The nanobody covers a mostly helix-and-loop surface on gamma-glutamylcyclotransferase from a Vulcanimicrobiota bacterium, where acidic side chains lie among aliphatic and aromatic ones. Every structure and binding outcome here is a computer prediction, with nothing measured.

Target sequence: MAASSAAFVDSVFVYGLLKRGFSLHHHMAQGVFAGTATVQGALCSVGQYPGLVEGAGMVRGEVYRFADIAIALEVLDEIEEYDPSNPEQSEFVRRVRPATFDADKRVVQAWCYVYNRDTKGLAPIKPGVWEQPSP

Starting nanobody: EVQLVESGGGLVQAGGSLRLSCAASGRSISDYTVGWFRQAPGKERTFVARIGSIRGSTYYADSVKGRFTISRDNAKNTVYLQMNSLKPEDTAIYYCAAKDISLGIVKYAYWGQGTQVTVSS

Here is the predicted structure of the unmutated complex.
Amino acid sequence: MAASSAAFVDSVFVYGLLKRGFSLHHHMAQGVFAGTATVQGALCSVGQYPGLVEGAGMVRGEVYRFADIAIALEVLDEIEEYDPSNPEQSEFVRRVRPATFDADKRVVQAWCYVYNRDTKGLAPIKPGVWEQPSP
Amino acid sequence: EVQLVESGGGLVQAGGSLRLSCAASGRSISDYTVGWFRQAPGKERTFVARIGSIRGSTYYADSVKGRFTISRDNAKNTVYLQMNSLKPEDTAIYYCAAKDISLGIVKYAYWGQGTQVTVSS
């Protein structure tokens, strides 16, 4: 499926607490689970949650499609604590990244929340998968 | 419903400090993004600072950055605004307000009654 640079992006890739079985997953209830997928990058531990950063590796997560992506992003921006009017102050920022589905290797453009702070001193999460943490 | 009560306002000289409190009741403050807003006489209410419920990320208006600090104490069910290096232009009624992100609400739906801060030169 080809898309132009101005294409409408209605998919969201999640790799942390919004995944199935994690504490914030209920906020994905208005989305349709599209499948497990990977994006290029690396994970770092940022306290009690992971952060997606630039890197050559692969990060494993889940893709959800939303019928009203504008409303979904308003909610998810609040969950991720991203302020689009003040991105420099935001710990996470919203970016579009290609996500590759595990099942068929199909690629979709998806919104991701990427870590926007200095990564010096942060522990890497080498498998690129956030595991279920204890509360 | 969550109810919010501000306190800690008063009269202070320029350069001084105050700490405002926003005490919540009815519900846990940990379920909410909490913001501070202020309204100077004859002006519209403007944003001051906010703290997120999940990550605790803080955001500040440019006019207060470096001088004000927002924080939360979930055990006391209270959000604080520490105001340092106060200036006469900080004079306003300060309101706290909450968004309930656990229900997907993106607007500040719950507001306190406000506390007056007056900074004299």

Numbering is sequential along each chain and follows no antibody scheme. At the start, binder residues 53 to 57 in CDR2 gather around target E81 through backbone hydrogen bonds. In CDR3, binder K99, I101 and V106 lie against the helical stretch from target E74 to I79.

## Round 1: positions 56 and 102

The G56->Q + S102->E variant is predicted to leave the nanobody better able to bind the target. Binder Q56 keeps the backbone hydrogen bond that glycine makes to target E81. In CDR3, S102 only grazes target H26 and H27, whereas E102 hydrogen-bonds to H26 through both backbone and side chain. The longer polar side chain plausibly explains the gain, though neither mutation is tested alone. Both are carried forward as the running best.

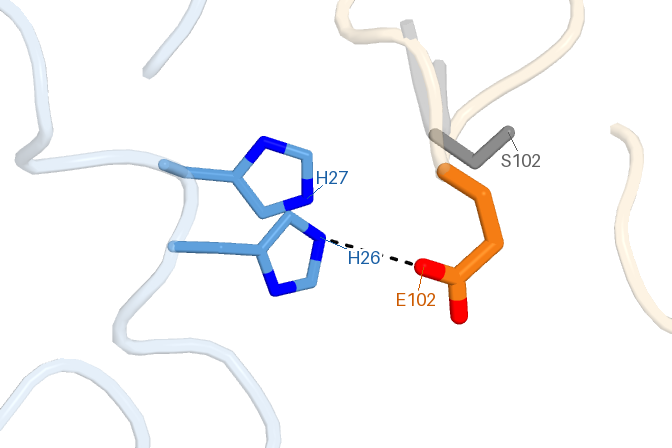
S102->E beside target H26 and H27, with the old side chain gray, the new one orange and target residues blue. Each close-up shows one of several predicted models, with close polar atoms joined by dashes; the description keeps to bonds found in a majority of the models.

## Round 2: positions 31 and 54

As far as predicted binding goes, D31->S + I54->V is about neutral. Binder position 31 in CDR1 has no lasting target contact with either residue. V54 keeps the backbone bond to target E81 but loses isoleucine's packing on L24 and I79, a loss that seems tolerable here. Binder V106 replaces I101 against target E78. The running best stands.

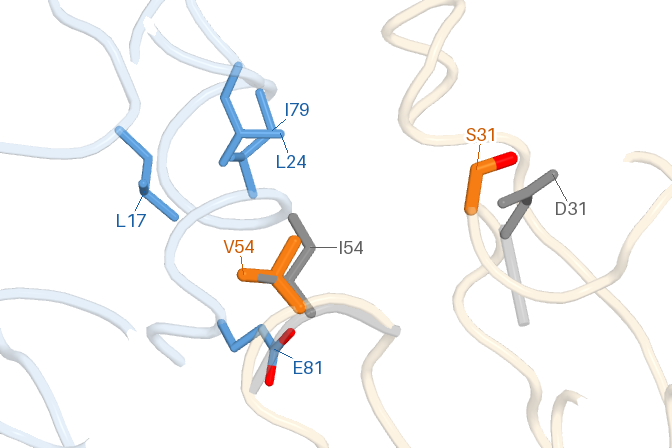
D31->S + I54->V, shown with target L17, L24, I79 and E81.

## Round 3: positions 57 and 59

The S57->R + Y59->F variant is modelled as a weaker binder than the running best. Binder R57 loses serine's side-chain hydrogen bond to target E81. It gains a salt bridge with target E91 but also approaches the like charge of R117. Binder F59 still packs on target D83 and Q89, exchanging N86 for S90. The lost bond and the repulsion may outweigh the new bridge, and neither mutation is kept.

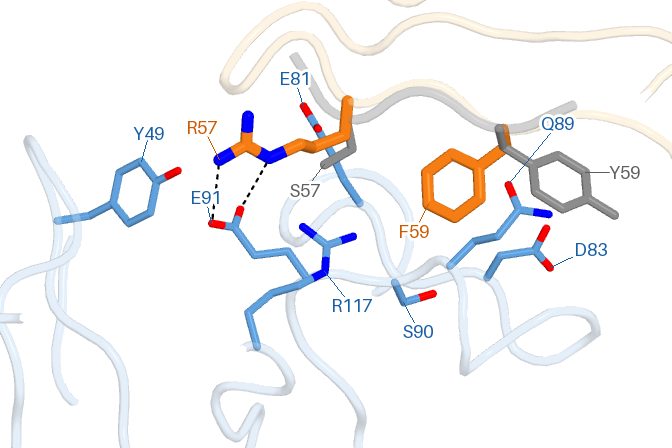
S57->R + Y59->F among target E81, D83, Q89, S90, E91 and R117.

## Round 4: positions 59 and 101

Introduce Y59->L + I101->Y and the result is a decline in computed binding. Binder L59 loses tyrosine's packing on target D83, N86 and Q89. Y101 lies against target H27, E78 and I79, without isoleucine's backbone bond to H27. The nanobody shifts, breaking the links from its R50, I54 and E102 to target D83, I79 and H26, respectively. Either the bulky new ring or the lost support at 59 could cause the movement. The pair is dropped.

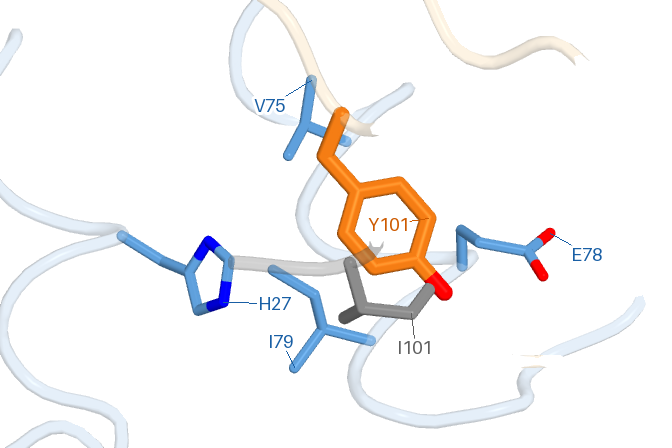
I101->Y near target H27, V75, E78 and I79, with the old binder overlaid on the new pose.

## Round 5: positions 99 and 101

Variant K99->E + I101->N is predicted to be strongly affinity-lowering. In the running best, binder K99 forms a salt bridge with target E78, and I101 packs on the same residue. The variant has no reliable bound structure, so any cause is inferred: E99 would face a like charge, and N101 would remove hydrophobic surface. Neither is kept.

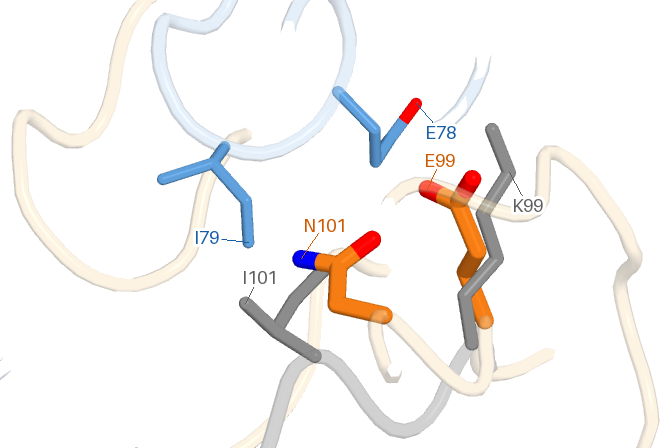
K99->E + I101->N near target E78 and I79, with the variant overlaid on the earlier design's pose.

## Round 6: positions 99 and 101

If K99->R + I101->T is made, binding is expected to be far poorer. Again the nanobody cannot be placed with confidence, and the running best stays. Arginine preserves the positive charge facing target E78, so charge reversal cannot explain this result. As in round 5, binder I101 becomes more polar, which suggests that its hydrophobic side chain matters.

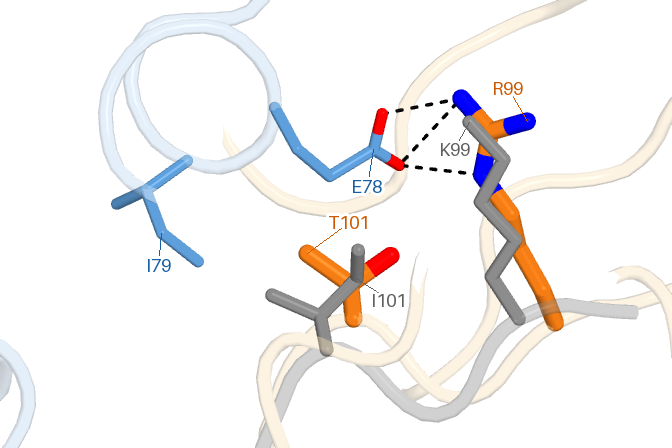
K99->R + I101->T beside target E78 and I79.

## Round 7: positions 50 and 53

The R50->L + S53->Q variant is predicted to leave the nanobody much less able to bind. Leucine cannot form binder R50's salt bridge with target D83. Glutamine may crowd the turn where the backbone of binder S53 bonds to target E81. No dependable pose emerges to separate these possibilities, and both mutations are discarded.

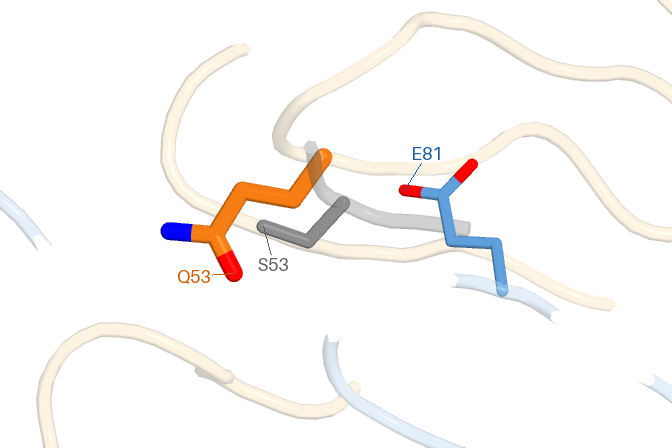
S53->Q next to target E81.

## Round 8: positions 54 and 59

For modelled binding, I54->V + Y59->H is detrimental. Binder V54 keeps its contacts with target L24 and E81 but loses I79, which binder I101 picks up. H59 packs on target D83 and Q89, trading N86 for S90. Since valine is tolerated in round 2, histidine is the likelier cause, although its contacts do not show why. The running best is unchanged.

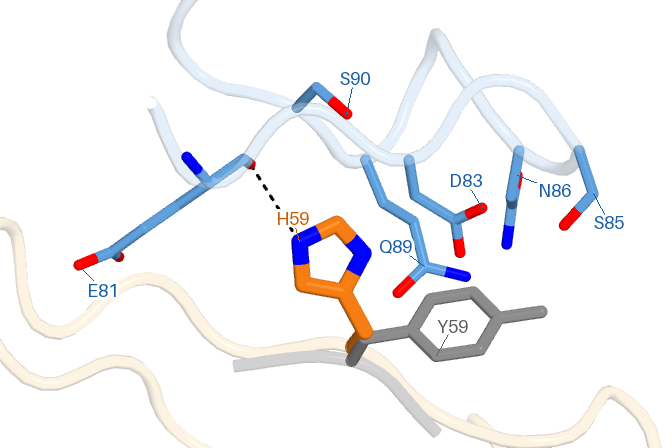
Y59->H among target D83, N86, Q89 and S90.

## Round 9: positions 59 and 101

The Y59->H + I101->D variant is computed to be a far weaker binder than the running best. It has no trustworthy pose and is set aside. Histidine again replaces the binder tyrosine that rests on target D83, N86 and Q89, while D101 would put a negative charge where isoleucine packs on target E78. That mismatch may explain the steeper fall than in round 8.

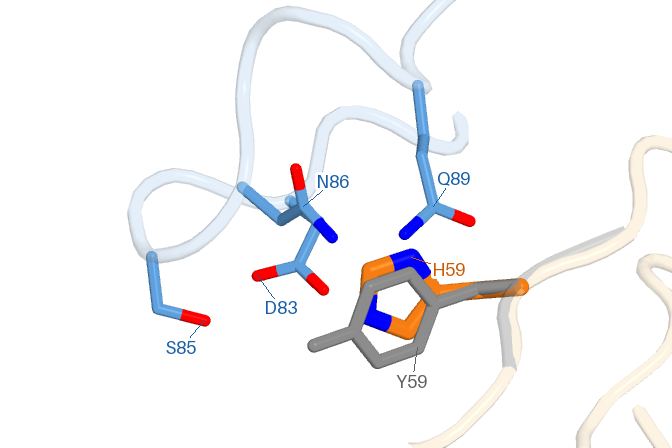
Y59->H near target D83, S85, N86 and Q89, with the variant overlaid on the earlier design's pose.

## Round 10: positions 55 and 59

Introduce R55->S + Y59->T and predicted binding declines sharply. Binder R55 packs on target Y49, E80, E81 and F92, and holds E80 by a salt bridge and a hydrogen bond to its backbone. Serine is uncharged and probably too short to substitute, and T59 gives up tyrosine's ring. The new contacts cannot be modelled reliably, and the pair is dropped.

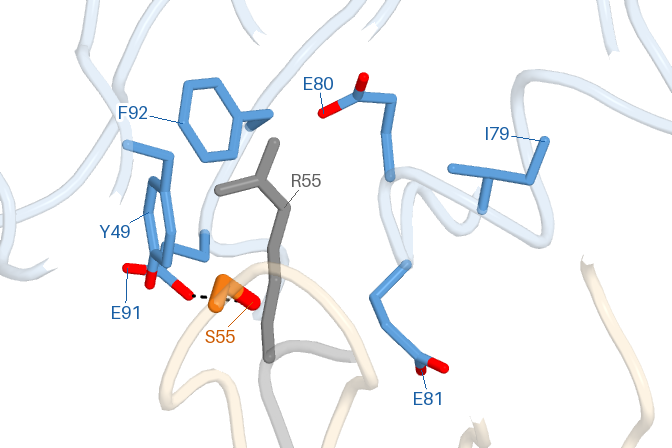
R55->S among target Y49, E80, E81 and F92.

## Round 11: positions 55 and 58

Variant R55->S + T58->G is computed to be strongly affinity-lowering. It too lacks a credible bound pose and is not kept. Binder T58 only brushes target Q89, so the repeated loss of R55 is the simplest explanation, although glycine could also loosen CDR2.

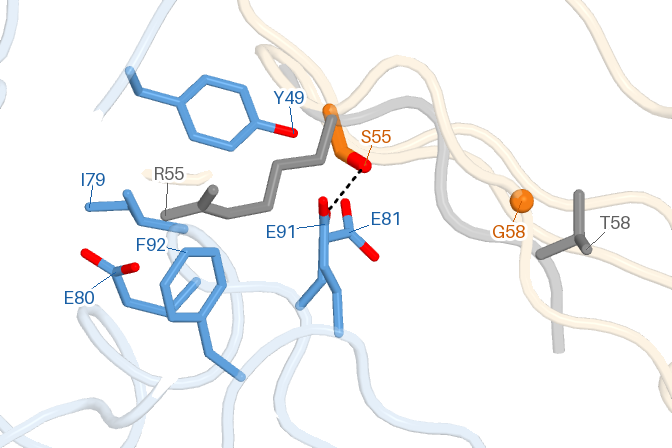
R55->S + T58->G, shown with target Y49, E80, E81 and F92.

## Round 12: positions 52 and 53

With G52->R + S53->G, binding is expected to be much poorer. Binder G52 lightly touches target E81, and the S53 backbone bonds to it. Arginine may not fit so close to this glutamate, and glycine at 53 may make the turn too flexible. No firm pose is available to check either idea. The running best stands.

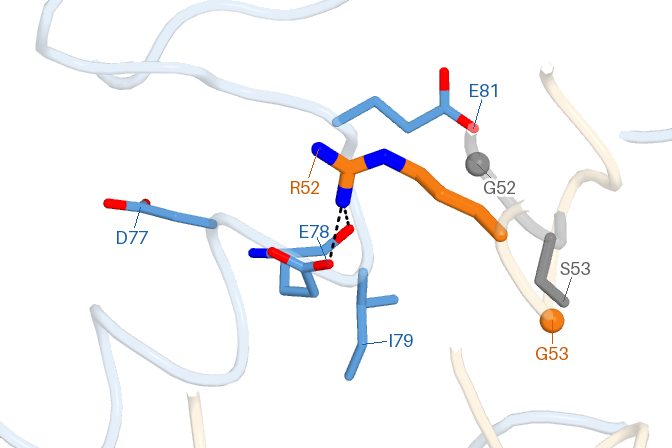
G52->R + S53->G beside target D77, E78, I79 and E81.

## Round 13: positions 53 and 55

The S53->Y + R55->M variant is predicted to leave the nanobody less able to bind. Binder Y53 keeps its backbone bond to target E81, adding packing on L24 and I79 and a hydrogen bond to H27. M55 retains arginine's packing and adds target E91, but lacks the polar bonds to E80. Binder I54 also loses target I79 and E81, and binder R50 loses D83. The added contacts apparently fail to cover these losses, and the pair is discarded.

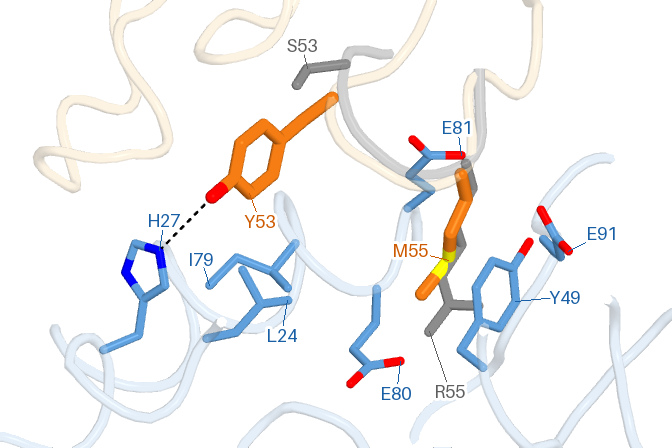
S53->Y + R55->M among target L24, H27, Y49, I79, E80 and E81.

## Round 14: positions 58 and 104

As far as computed binding goes, T58->N + G104->S is detrimental. Binder position 58 skims target Q89 before and after, while the faint contacts of position 104 in CDR3 move from target H27 and V75 to H26 and H27. Binder I101 trades target E78 for I79. These small changes do not explain the decline. Neither mutation is kept.

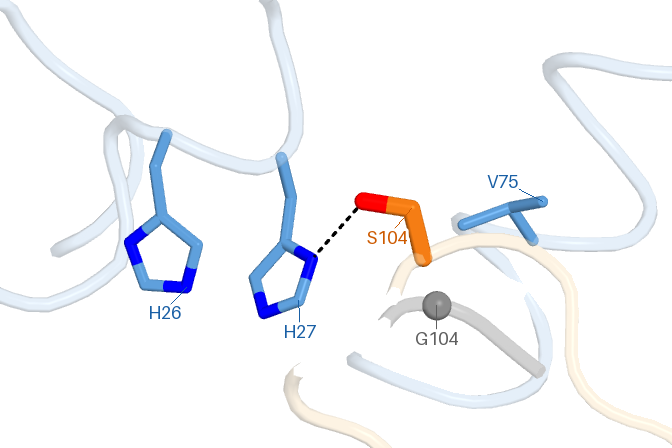
G104->S near target H26, H27 and V75.

## Round 15: positions 54 and 59

The I54->L + Y59->R variant is modelled as a stronger binder than the running best. Binder R59 gives up tyrosine's packing on target N86 and Q89 and forms a salt bridge with D83, which binder R50 releases. L54 keeps its contacts with target L24 and E81 and reaches Y49 instead of I79. Binder V106 replaces I101 against target E78, and E102 loses its side-chain bond to target H26.

A positive side chain that both packs and pairs with the aspartate is a plausible source of the gain, though leucine may contribute. This variant becomes the running best.

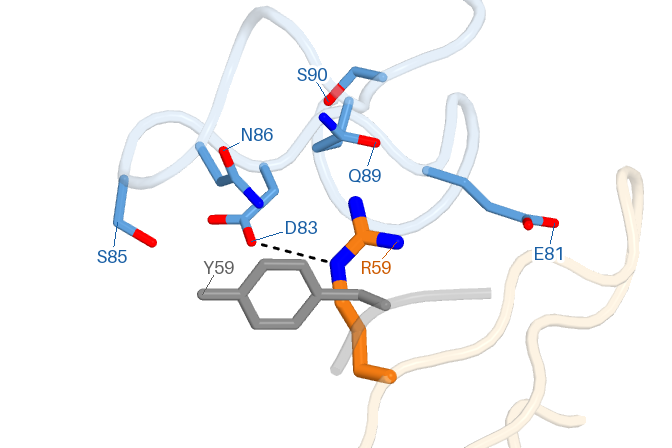
Y59->R among target E81, D83, N86 and Q89.

## Round 16: positions 33 and 99

Introduce T33->S + K99->L and the result is an improvement in predicted binding. In CDR1, binder S33 loses threonine's hydrogen bond to target E78. L99 still packs on E78 but gives up lysine's salt bridge, while binder R59 gains a hydrogen bond to the backbone of target Y82.

The contacts explain this only partly. Burying a charge costs favorable interactions with water, so lysine's bridge may be worth less than it appears. Both mutations join the running best.

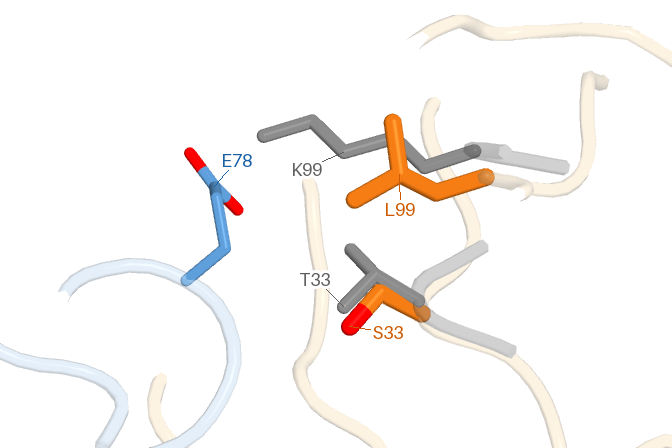
T33->S + K99->L beside target E78.

## Round 17: positions 55 and 104

Variant R55->L + G104->S is predicted to be strongly affinity-lowering. Binder L55 still packs on target Y49, E81, E91 and F92 but loses all of arginine's contacts with E80. S104, like glycine, only grazes target Q30, I71 and V75. Serine also appears in round 14's decline and may share the blame, but the loss at E80 fits every replacement of R55. The pair is dropped.

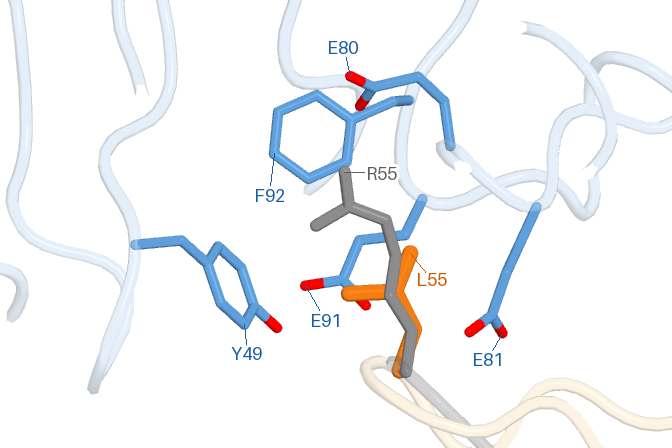
R55->L among target Y49, E80, E81, E91 and F92.

## Round 18: positions 56 and 59

If Q56->D + R59->Y is made, binding is expected to be far poorer. Binder D56 loses the backbone bond to target E81 and brings a like charge near it. Y59 still packs on target D83, but exchanges the salt bridge and the bond to Y82 for hydrogen bonds to S90 and the E81 backbone. Binder S33 gains a bond to target E78, and R55 leaves target E91. Both mutations make CDR2 less positive against an acidic surface, which may account for the fall. Neither is kept.

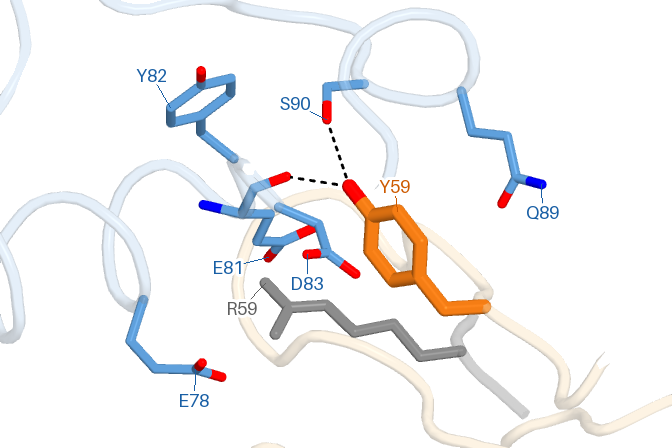
R59->Y among target E81, Y82, D83 and S90.

## The overall best

The best design comes from round 16 and carries T33->S + I54->L + G56->Q + Y59->R + K99->L + S102->E. It is predicted to bind far better than the start, with moderate confidence in the modelled interface.

Final nanobody: EVQLVESGGGLVQAGGSLRLSCAASGRSISDYSVGWFRQAPGKERTFVARIGSLRQSTRYADSVKGRFTISRDNAKNTVYLQMNSLKPEDTAIYYCAALDIELGIVKYAYWGQGTQVTVSS

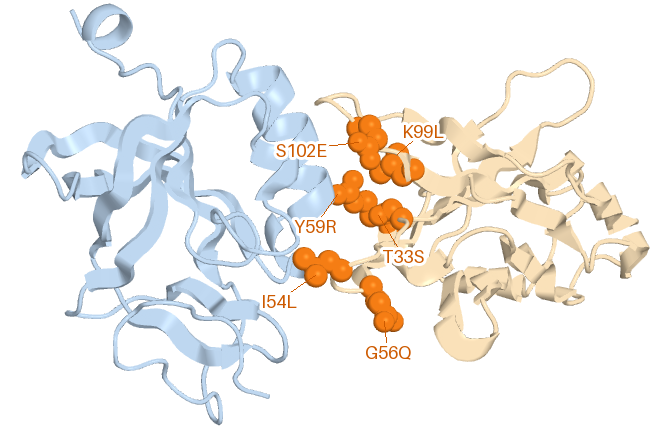
The whole final complex, with the target pale blue, the binder pale orange and side chains that differ from the start as orange spheres.

## What this target wants

The predictions favor a CDR2 that wraps target E81 in backbone hydrogen bonds and offers positive charge to the acids on either side. Arginine is preferred at binder 55, where it pairs with target E80 and packs on Y49 and F92, and at binder 59, where it pairs with target D83. Within the binder's turn, they favor small G52, S53 and S57, an aliphatic residue such as leucine at 54, and an uncharged residue at 56. Binder R50, which finally pairs with target E78, also appears worth keeping.

In CDR3, the predictions favor aliphatic L99, I101 and V106 against target H27, V75, E78 and I79, so an acidic residue does not need a charged partner at every neighboring position. Glutamate at binder 102 accompanies a gain, although its bonds to target H26 do not persist.

They disfavor replacing binder R55, adding bulk at 52, 53 or 57, placing acids at 56 or 99, and making 101 polar, acidic or aromatic. Because the mutations all come in pairs, each single-position preference is an inference, best supported where the pattern recurs, as at 55 and 101.